Interviewer: The starting design is a nanobody against a bacterial enzyme, 2-amino-4-hydroxy-6-hydroxymethyldihydropteridine pyrophosphokinase.

Target: MATACIGIGSNLGDRQAYCMDAIERLRAAGCVILKISSFIETEPWGLTDQPPFLNGAVLVETVLPPHDLLKLLLSVESSLGRIRTKPWGPRCIDLDILLYDSTVVESSELTIPHPLLHTRAFALEPLAEIVPDAVHPLLNKTIRELFREVHQ

Starting binder: QVKLEESGGGSVQAGGSLRLSCAASGHTISDFAVGWFRQVPGKEREGVARIYPEIGNTWYADSVRDRFTISQDNAKNTVYLQMNSLKLEDTAIYYCTLTDAWRNRHIREDAVWGQGTQVTVSS

A model of the two together, with the target as the first chain:
Amino acid sequence: MATACIGIGSNLGDRQAYCMDAIERLRAAGCVILKISSFIETEPWGLTDQPPFLNGAVLVETVLPPHDLLKLLLSVESSLGRIRTKPWGPRCIDLDILLYDSTVVESSELTIPHPLLHTRAFALEPLAEIVPDAVHPLLNKTIRELFREVHQ
Amino acid sequence: QVKLEESGGGSVQAGGSLRLSCAASGHTISDFAVGWFRQVPGKEREGVARIYPEIGNTWYADSVRDRFTISQDNAKNTVYLQMNSLKLEDTAIYYCTLTDAWRNRHIREDAVWGQGTQVTVSS
Repeated sequence: MATACIGIGSNLGDRQAYCMDAIERLRAAGCVILKISSFIETEPWGLTDQPPFLNGAVLVETVLPPHDLLKLLLSVESSLGRIRTKPWGPRCIDLDILLYDSTVVESSELTIPHPLLHTRAFALEPLAEIVPDAVHPLLNKTIRELFREVHQ
Repeated sequence: QVKLEESGGGSVQAGGSLRLSCAASGHTISDFAVGWFRQVPGKEREGVARIYPEIGNTWYADSVRDRFTISQDNAKNTVYLQMNSLKLEDTAIYYCTLTDAWRNRHIREDAVWGQGTQVTVSS
């Protein structure tokens, strides 16, 4: 049994409904939903010519190892109708593993902690709401500390 | 839209070096995770190296660690793969990829791919 922080984002369609549907599908697949953050509206990151995002985070318990959890997240995205017609364009749902216990994963398919987590207010703000005392295993700082650093 | 131009491939004897380049146009590379994949005919494509140019974070496959170095020149909007101590098994088509730096997963469906550049290592 492991604890994971899943980042959730949507900038297409009924964004709130997509985010909540994703959480329900995680629960239906056997994840125990421990906490759900508020959702905040944020400007697009990276490719900025697209609609604003609704971003949040969820804390789950799971029996799935990190790469299997990734497969589940991809399957949930697909089940909600995510179609990849343009790279990096608007999408109904994004699910990312931000943290997985204090584990560091560096593989061809997956990097945990999320490599940009410590620089991204849109991810840190929801996490600070639900897991402020969680420690980034590479930086040895709490989520609260990291959020203060980008908030300044 | 974003375009990738790969260069620097060619033939070299085992133990030699090559430097591959991937120049991006249309967007700055700091908005992406930039990767190199390779494919030997008849095999699945495999990840070789990756960089997040914004923060300098890198990853290397075990088979190339300590022999290959990925680096960036943001002024030229270009990523490099320095390939040292080349072995026969490094012979492949090498592809540059871009994925949204927002994502921590590096799957084919999320990437823009270059056309590939051939690297051939001979004994």

Numbering runs sequentially along each chain, without an antibody scheme. How does the binder sit?

Designer: All the structures and outcomes here are computed predictions, not measurements. CDR3 supplies much of the interface. Its Trp102 lies against target Trp45 and Phe122, Asn104 hydrogen-bonds to target strands, and Arg103 and Arg105 face the target's acidic patch of Glu77, Asp94 and Asp96. CDR2 meets the target around Glu106 and Pro115, while several binder side chains gather around target Trp88.

Interviewer: CDR2's Tyr52 rests on target Pro115 and Leu116. Is the Tyr52Ser mutant predicted to improve on the starting design?

Designer: No, it is a large step backward, so tyrosine stays. Serine only grazes target Thr111 and Pro115. Some contacts form elsewhere, but binder Glu54 loses its salt bridge to target Arg120. The ring probably both covers the proline and helps position CDR2.

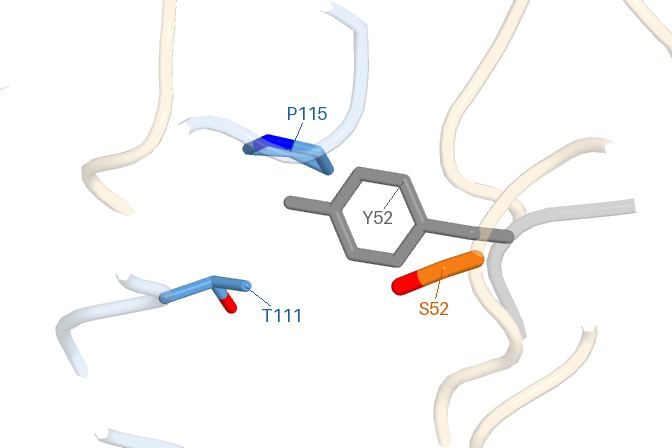
Tyr52Ser near target Thr111 and Pro115, with the old binder laid onto the new pose, the old side chain gray, the new one orange and target residues blue. The close-ups each come from a single predicted structure, whose polar contacts are dashed; the text goes by what most predictions agree on, which may be fewer bonds.

Interviewer: CDR3's Val112 touches target Pro87 and Trp88. Would Val112Pro bind better or worse?

Designer: Worse, by the prediction. Proline keeps the Pro87 contact but loses Trp88, and binder Arg50 loses a hydrogen bond to target Ser108. Reduced nonpolar packing on the tryptophan is a likely cost.

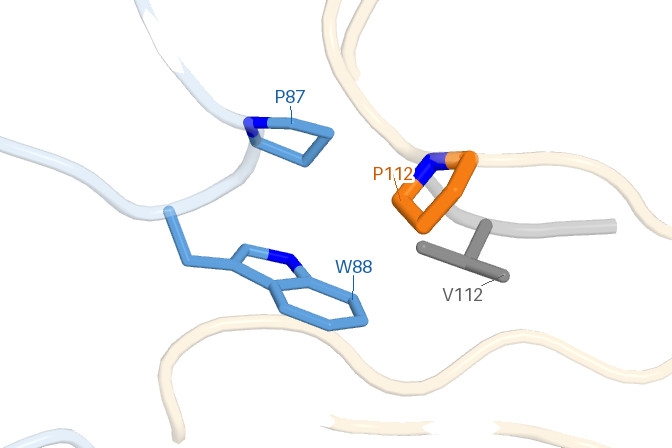
Val112Pro beside target Pro87 and Trp88.

Interviewer: Thr99 in CDR3 only brushes target Trp88. Does Thr99Val make the binder stick better?

Designer: No, predicted binding stays roughly where it was, and the edit is not kept. Valine is similar in size and makes the same faint contact, suggesting the hydroxyl matters little. Binder His106 loses its hydrogen bond to target Thr111 at no evident cost.

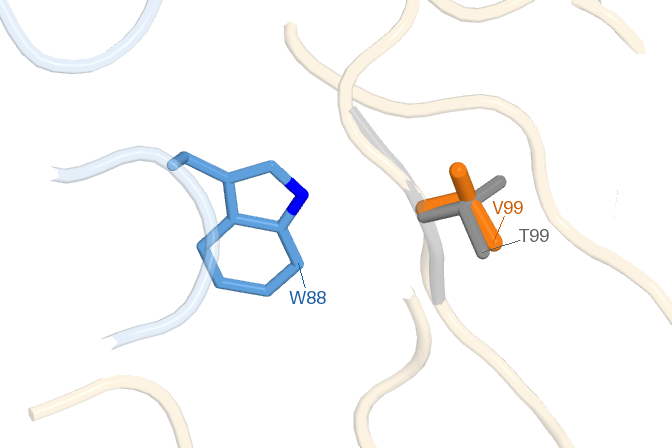
Thr99Val beside target Trp88.

Interviewer: Back at binder Val112, against target Pro87 and Trp88, is Val112Met a predicted improvement?

Designer: No, it is roughly equal, so valine remains. Methionine reaches both target residues. Set beside the proline mutant, this suggests that the shape can vary as long as contact with Trp88 survives.

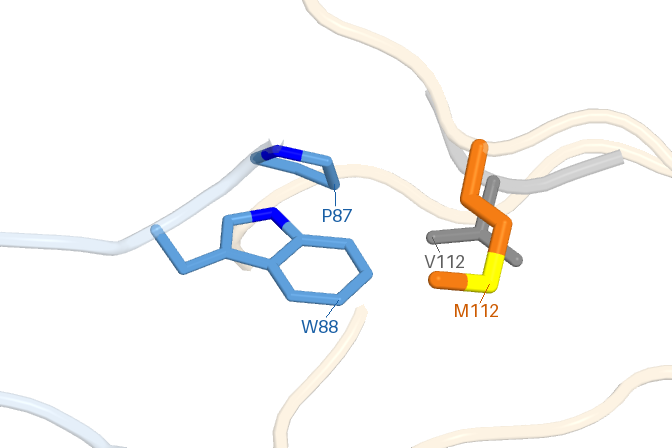
Val112Met beside target Pro87 and Trp88.

Interviewer: CDR2's Asn57 scarcely reaches target Pro115. Would Asn57Arg bind better or worse?

Designer: Better, in the model, and this mutant becomes the best design so far. Arginine forms a salt bridge with target Glu106. Binder Asn104 also gains contact with target Pro115, while binder Tyr52 loses target Leu116. The gain plausibly comes from a long, positive side chain reaching an acid that asparagine leaves unpaired.

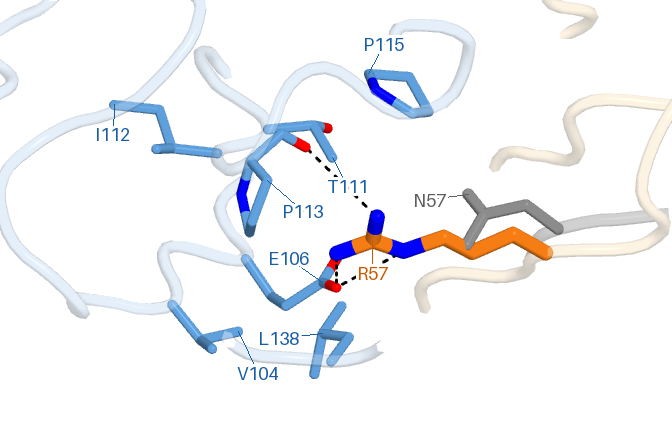
Asn57Arg among target residues including Glu106, Thr111, Ile112 and Pro115.

Interviewer: His27 in CDR1 leans on target Leu47. Does adding His27Met make the binder stick better?

Designer: No, it makes predicted binding worse. Methionine finds no stable contact with the target. Although it is hydrophobic, its flexible chain may settle against the leucine less readily than histidine does.

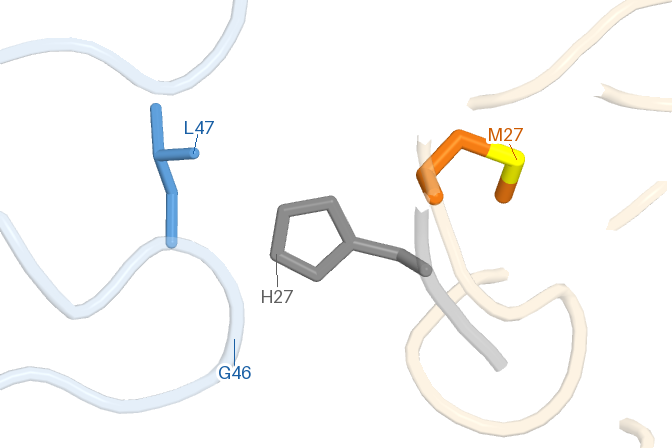
His27Met near target Gly46 and Leu47.

Interviewer: CDR3's Asp100 lies against target Trp88. Is Asp100Gly predicted to improve on the best design so far?

Designer: No, the two are roughly equal, and aspartate stays. Glycine hardly touches the tryptophan, so the aspartate's packing seems to contribute little.

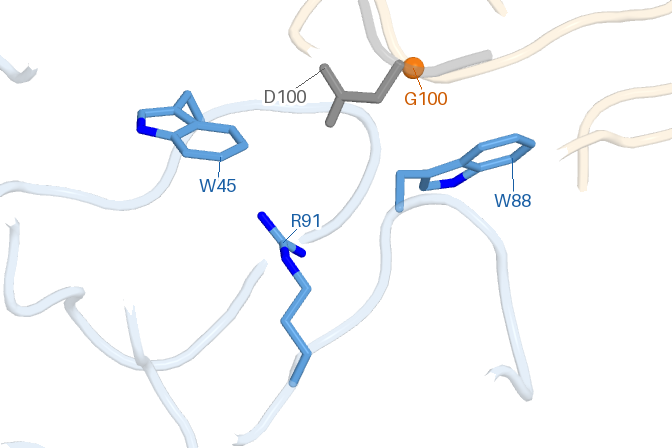
Asp100Gly near target Trp45, Trp88 and Arg91.

Interviewer: Binder Thr99 still just grazes target Trp88. Would Thr99Leu bind better or worse?

Designer: It is predicted to bind worse. Leucine adds no real packing on Trp88, and binder His106 loses its hydrogen bond to target Thr111. The valine mutant loses that bond harmlessly, so the contacts don't explain the difference. Leucine's extra bulk may disturb the base of the loop.

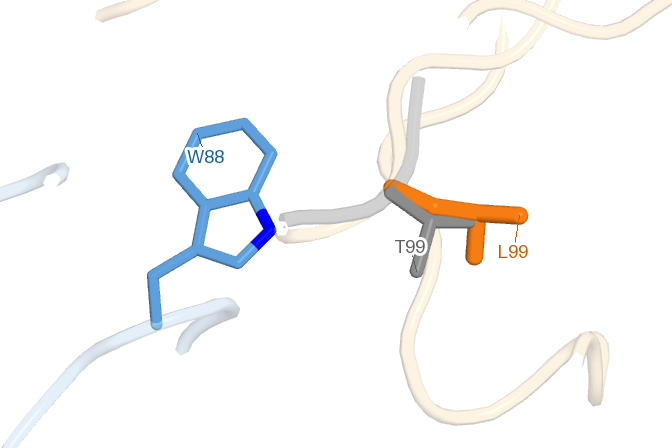
Thr99Leu beside target Trp88.

Interviewer: CDR3's Asp110 forms a salt bridge with target Arg84. Does Asp110Glu tighten binding?

Designer: Yes, it improves predicted binding and is carried forward with Asn57Arg. Glutamate pairs with both target Arg82 and Arg84, and packs against the latter. Its extra methylene probably supplies the reach. The gain comes despite the nearby like charge of target Glu77 and the loss of the bond from binder His106 to target Thr111.

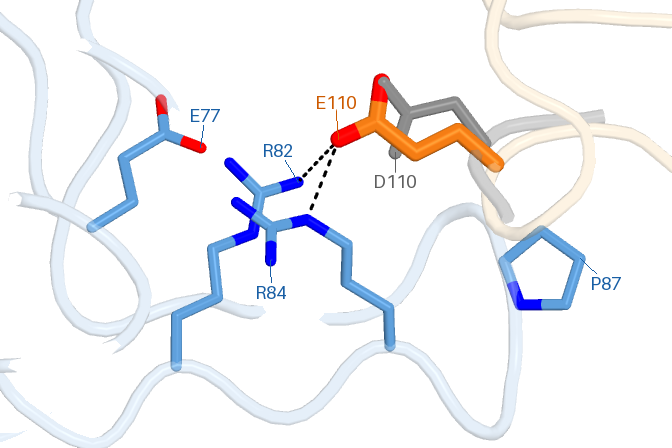
Asp110Glu among target Glu77, Arg82, Arg84 and Pro87.

Interviewer: Phe32 in CDR1 sits against target Trp88. Is Phe32Ser expected to be an improvement?

Designer: No, it comes out about level, and phenylalanine is retained. Serine barely reaches Trp88, while binder His27 trades its contact with target Leu47 for a hydrogen bond to that tryptophan. This rearrangement may offset the missing ring.

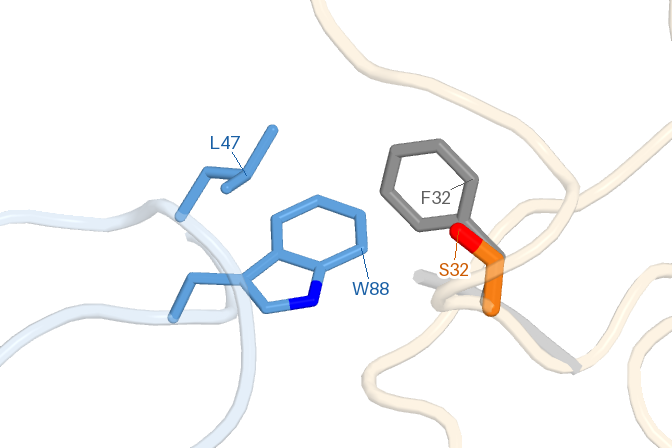
Phe32Ser near target Leu47 and Trp88.

Interviewer: Binder Glu110 now bridges target Arg82 and Arg84, close to target Glu77. Would Glu110Tyr bind better or worse?

Designer: Worse than the best design so far, the prediction says. Tyrosine holds no steady target contact. Binder Trp102 and Arg103 gain contacts, but binder Asn104 loses hydrogen bonds to the backbone of target Ile97 and Thr111, and binder Ile107 leaves target Leu74. The acid's salt bridges may help hold the wider loop in place.

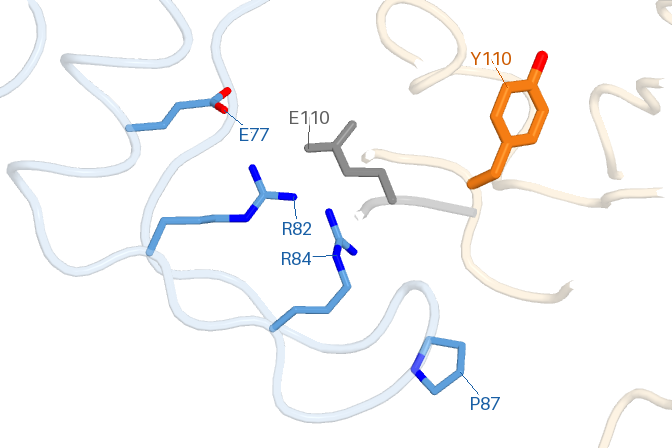
Glu110Tyr near target Glu77, Arg82, Arg84 and Pro87.

Interviewer: CDR3's Arg103 pairs with target Asp94 and Asp96, near target Arg82 and Arg91. Does Arg103Leu make the binder stick better?

Designer: No, computed binding hardly moves, so arginine stays. Leucine only skims Asp96, and binder Trp102 loses contact with target Leu117. Losing the salt bridges may be balanced by relief from repulsion by the target's arginines.

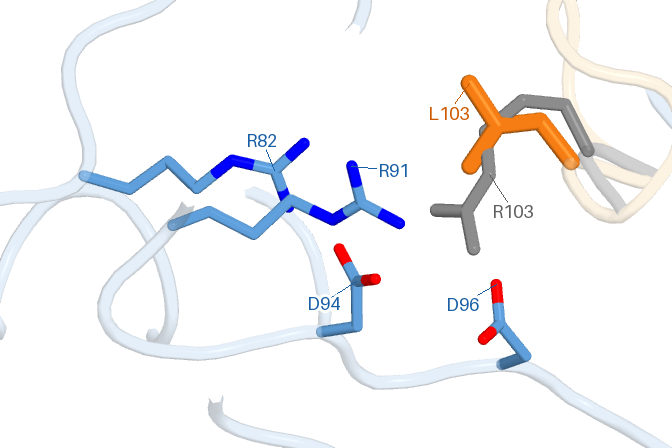
Arg103Leu among target Arg82, Arg91, Asp94 and Asp96.

Interviewer: Returning to binder Asp100 on target Trp88, is Asp100Ala a predicted improvement?

Designer: No, it is roughly equal and is not adopted. Alanine preserves the packing on Trp88. With aspartate, alanine and glycine all faring alike, neither the charge nor that contact appears essential.

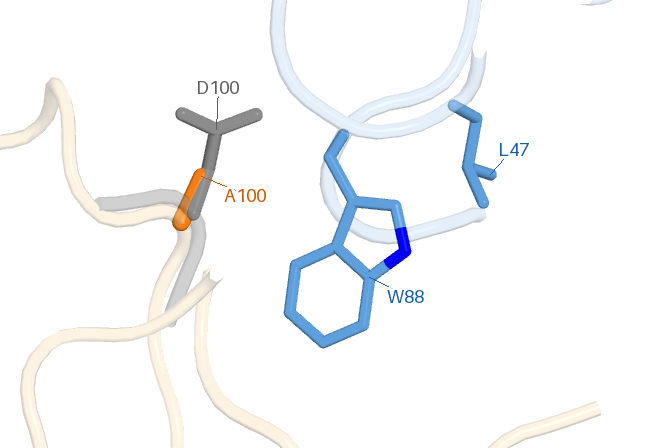
Asp100Ala near target Leu47 and Trp88.

Interviewer: Next door in CDR3, Ala101 lightly touches target Leu116. Would Ala101Asp bind better or worse?

Designer: Worse, as modelled. Yet aspartate packs against Leu116 and forms a salt bridge with target Arg120, and binder His106 gains contacts with target Ser108 and Thr111. Those additions don't account for the result. One possibility is that stripping water from a charge beside leucine costs more than the bridge returns.

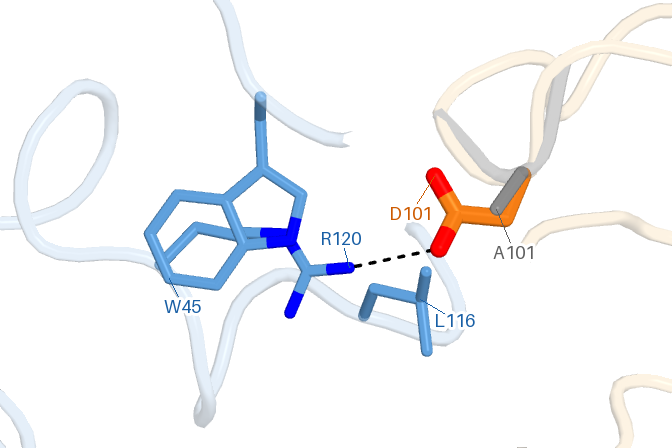
Ala101Asp near target Trp45, Leu116 and Arg120.

Interviewer: Binder Tyr52 currently covers target Pro115. Does Tyr52Glu strengthen binding?

Designer: No, it makes predicted binding far worse. Glutamate touches Pro115 and hydrogen-bonds to target Thr111, but the surrounding contacts reshuffle. Among the losses are binder Arg50's bond to Thr111 and binder Glu54's bridge to target Arg120. The serine mutant loses that bridge too, supporting the idea that tyrosine organizes CDR2.

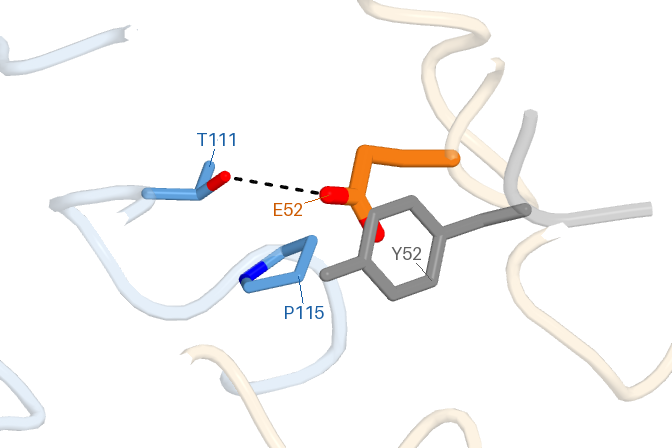
Tyr52Glu beside target Thr111 and Pro115.

Interviewer: CDR2's Ile55 contacts target Pro115, Leu116 and His118. Is Ile55Val predicted to be an improvement?

Designer: Yes, and it joins the best design so far. Valine gives up Pro115 but keeps the other two. Binder Glu54 now packs against target Leu116, while binder Arg57 lies against target Thr111 and hydrogen-bonds to the backbone of target Ile112. The smaller side chain probably lets its neighbors settle closer.

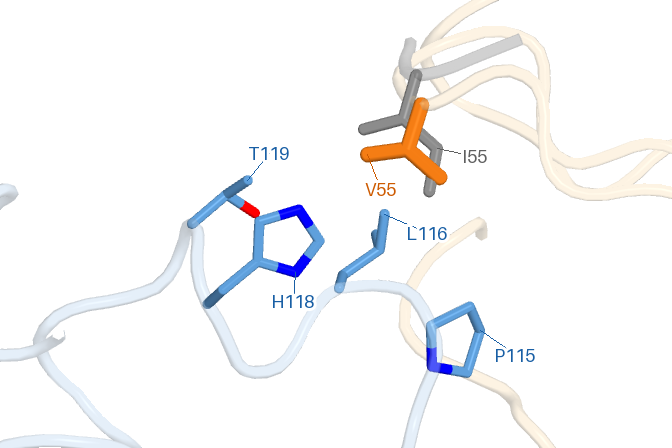
Ile55Val beside target Pro115, Leu116, His118 and Thr119.

Interviewer: Binder His27 still rests on target Leu47. Would His27Phe bind better or worse?

Designer: The prediction is worse, so histidine stays. Phenylalanine keeps the Leu47 contact, and binder Trp102 and Arg103 gain packing on target Leu117 and Asp94, respectively, which leaves the decline unexplained. Since methionine also falls short, histidine's polarity or compact size may matter.

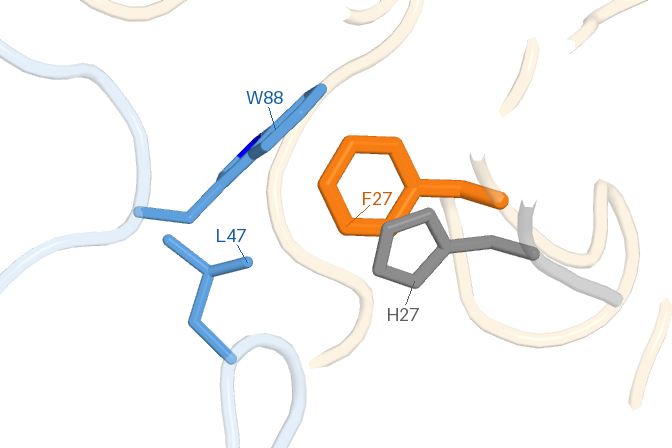
His27Phe near target Leu47 and Trp88.

Interviewer: Which design comes out best overall?

Designer: The one carrying Ile55Val, Asn57Arg and Asp110Glu. It is predicted to bind far better than the start, and its interface is modelled with confidence.

Final binder: QVKLEESGGGSVQAGGSLRLSCAASGHTISDFAVGWFRQVPGKEREGVARIYPEVGRTWYADSVRDRFTISQDNAKNTVYLQMNSLKLEDTAIYYCTLTDAWRNRHIREEAVWGQGTQVTVSS

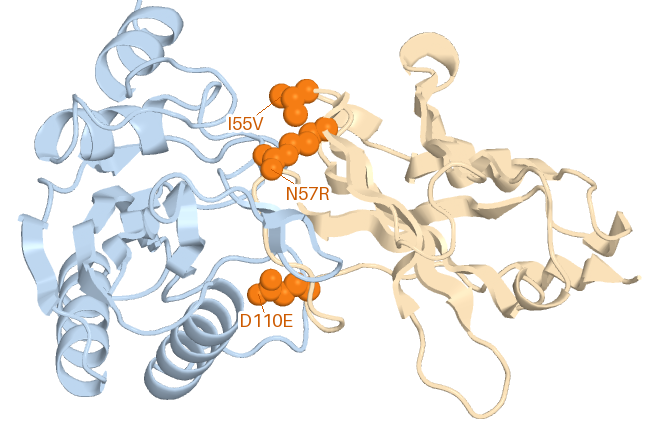
The final complex, with the target pale blue, the binder pale orange and the side chains from Ile55Val, Asn57Arg and Asp110Glu as orange spheres.

Interviewer: What does this target want from a binder?

Designer: The predictions favor long charged side chains that reach opposite charges: binder Arg57 for target Glu106, and binder Glu110 for target Arg82 and Arg84. Along the target's Pro115 loop, they favor tyrosine at binder position 52 and a compact hydrophobic valine at 55. Histidine suits binder position 27, and position 112 suits a nonpolar side chain that reaches target Trp88.

CDR3 carries the center of the modelled interface. Binder Trp102 nestles by target Leu98, His114 and Phe122, binder Asn104 bonds to the target's backbone, and binder Arg105 pairs with target Glu77 and Asp96. No mutant alters those three, so their importance is inferred from contacts alone. Binder positions 32, 100 and 103 tolerate the smaller residues tried, without gain.

In the binder, the predictions argue most strongly against replacing Tyr52 with a small polar or acidic residue. They also disfavor methionine or phenylalanine at 27, leucine at 99, aspartate at 101, tyrosine at 110 and proline at 112. A new salt bridge appears to help only where its surroundings suit the charge.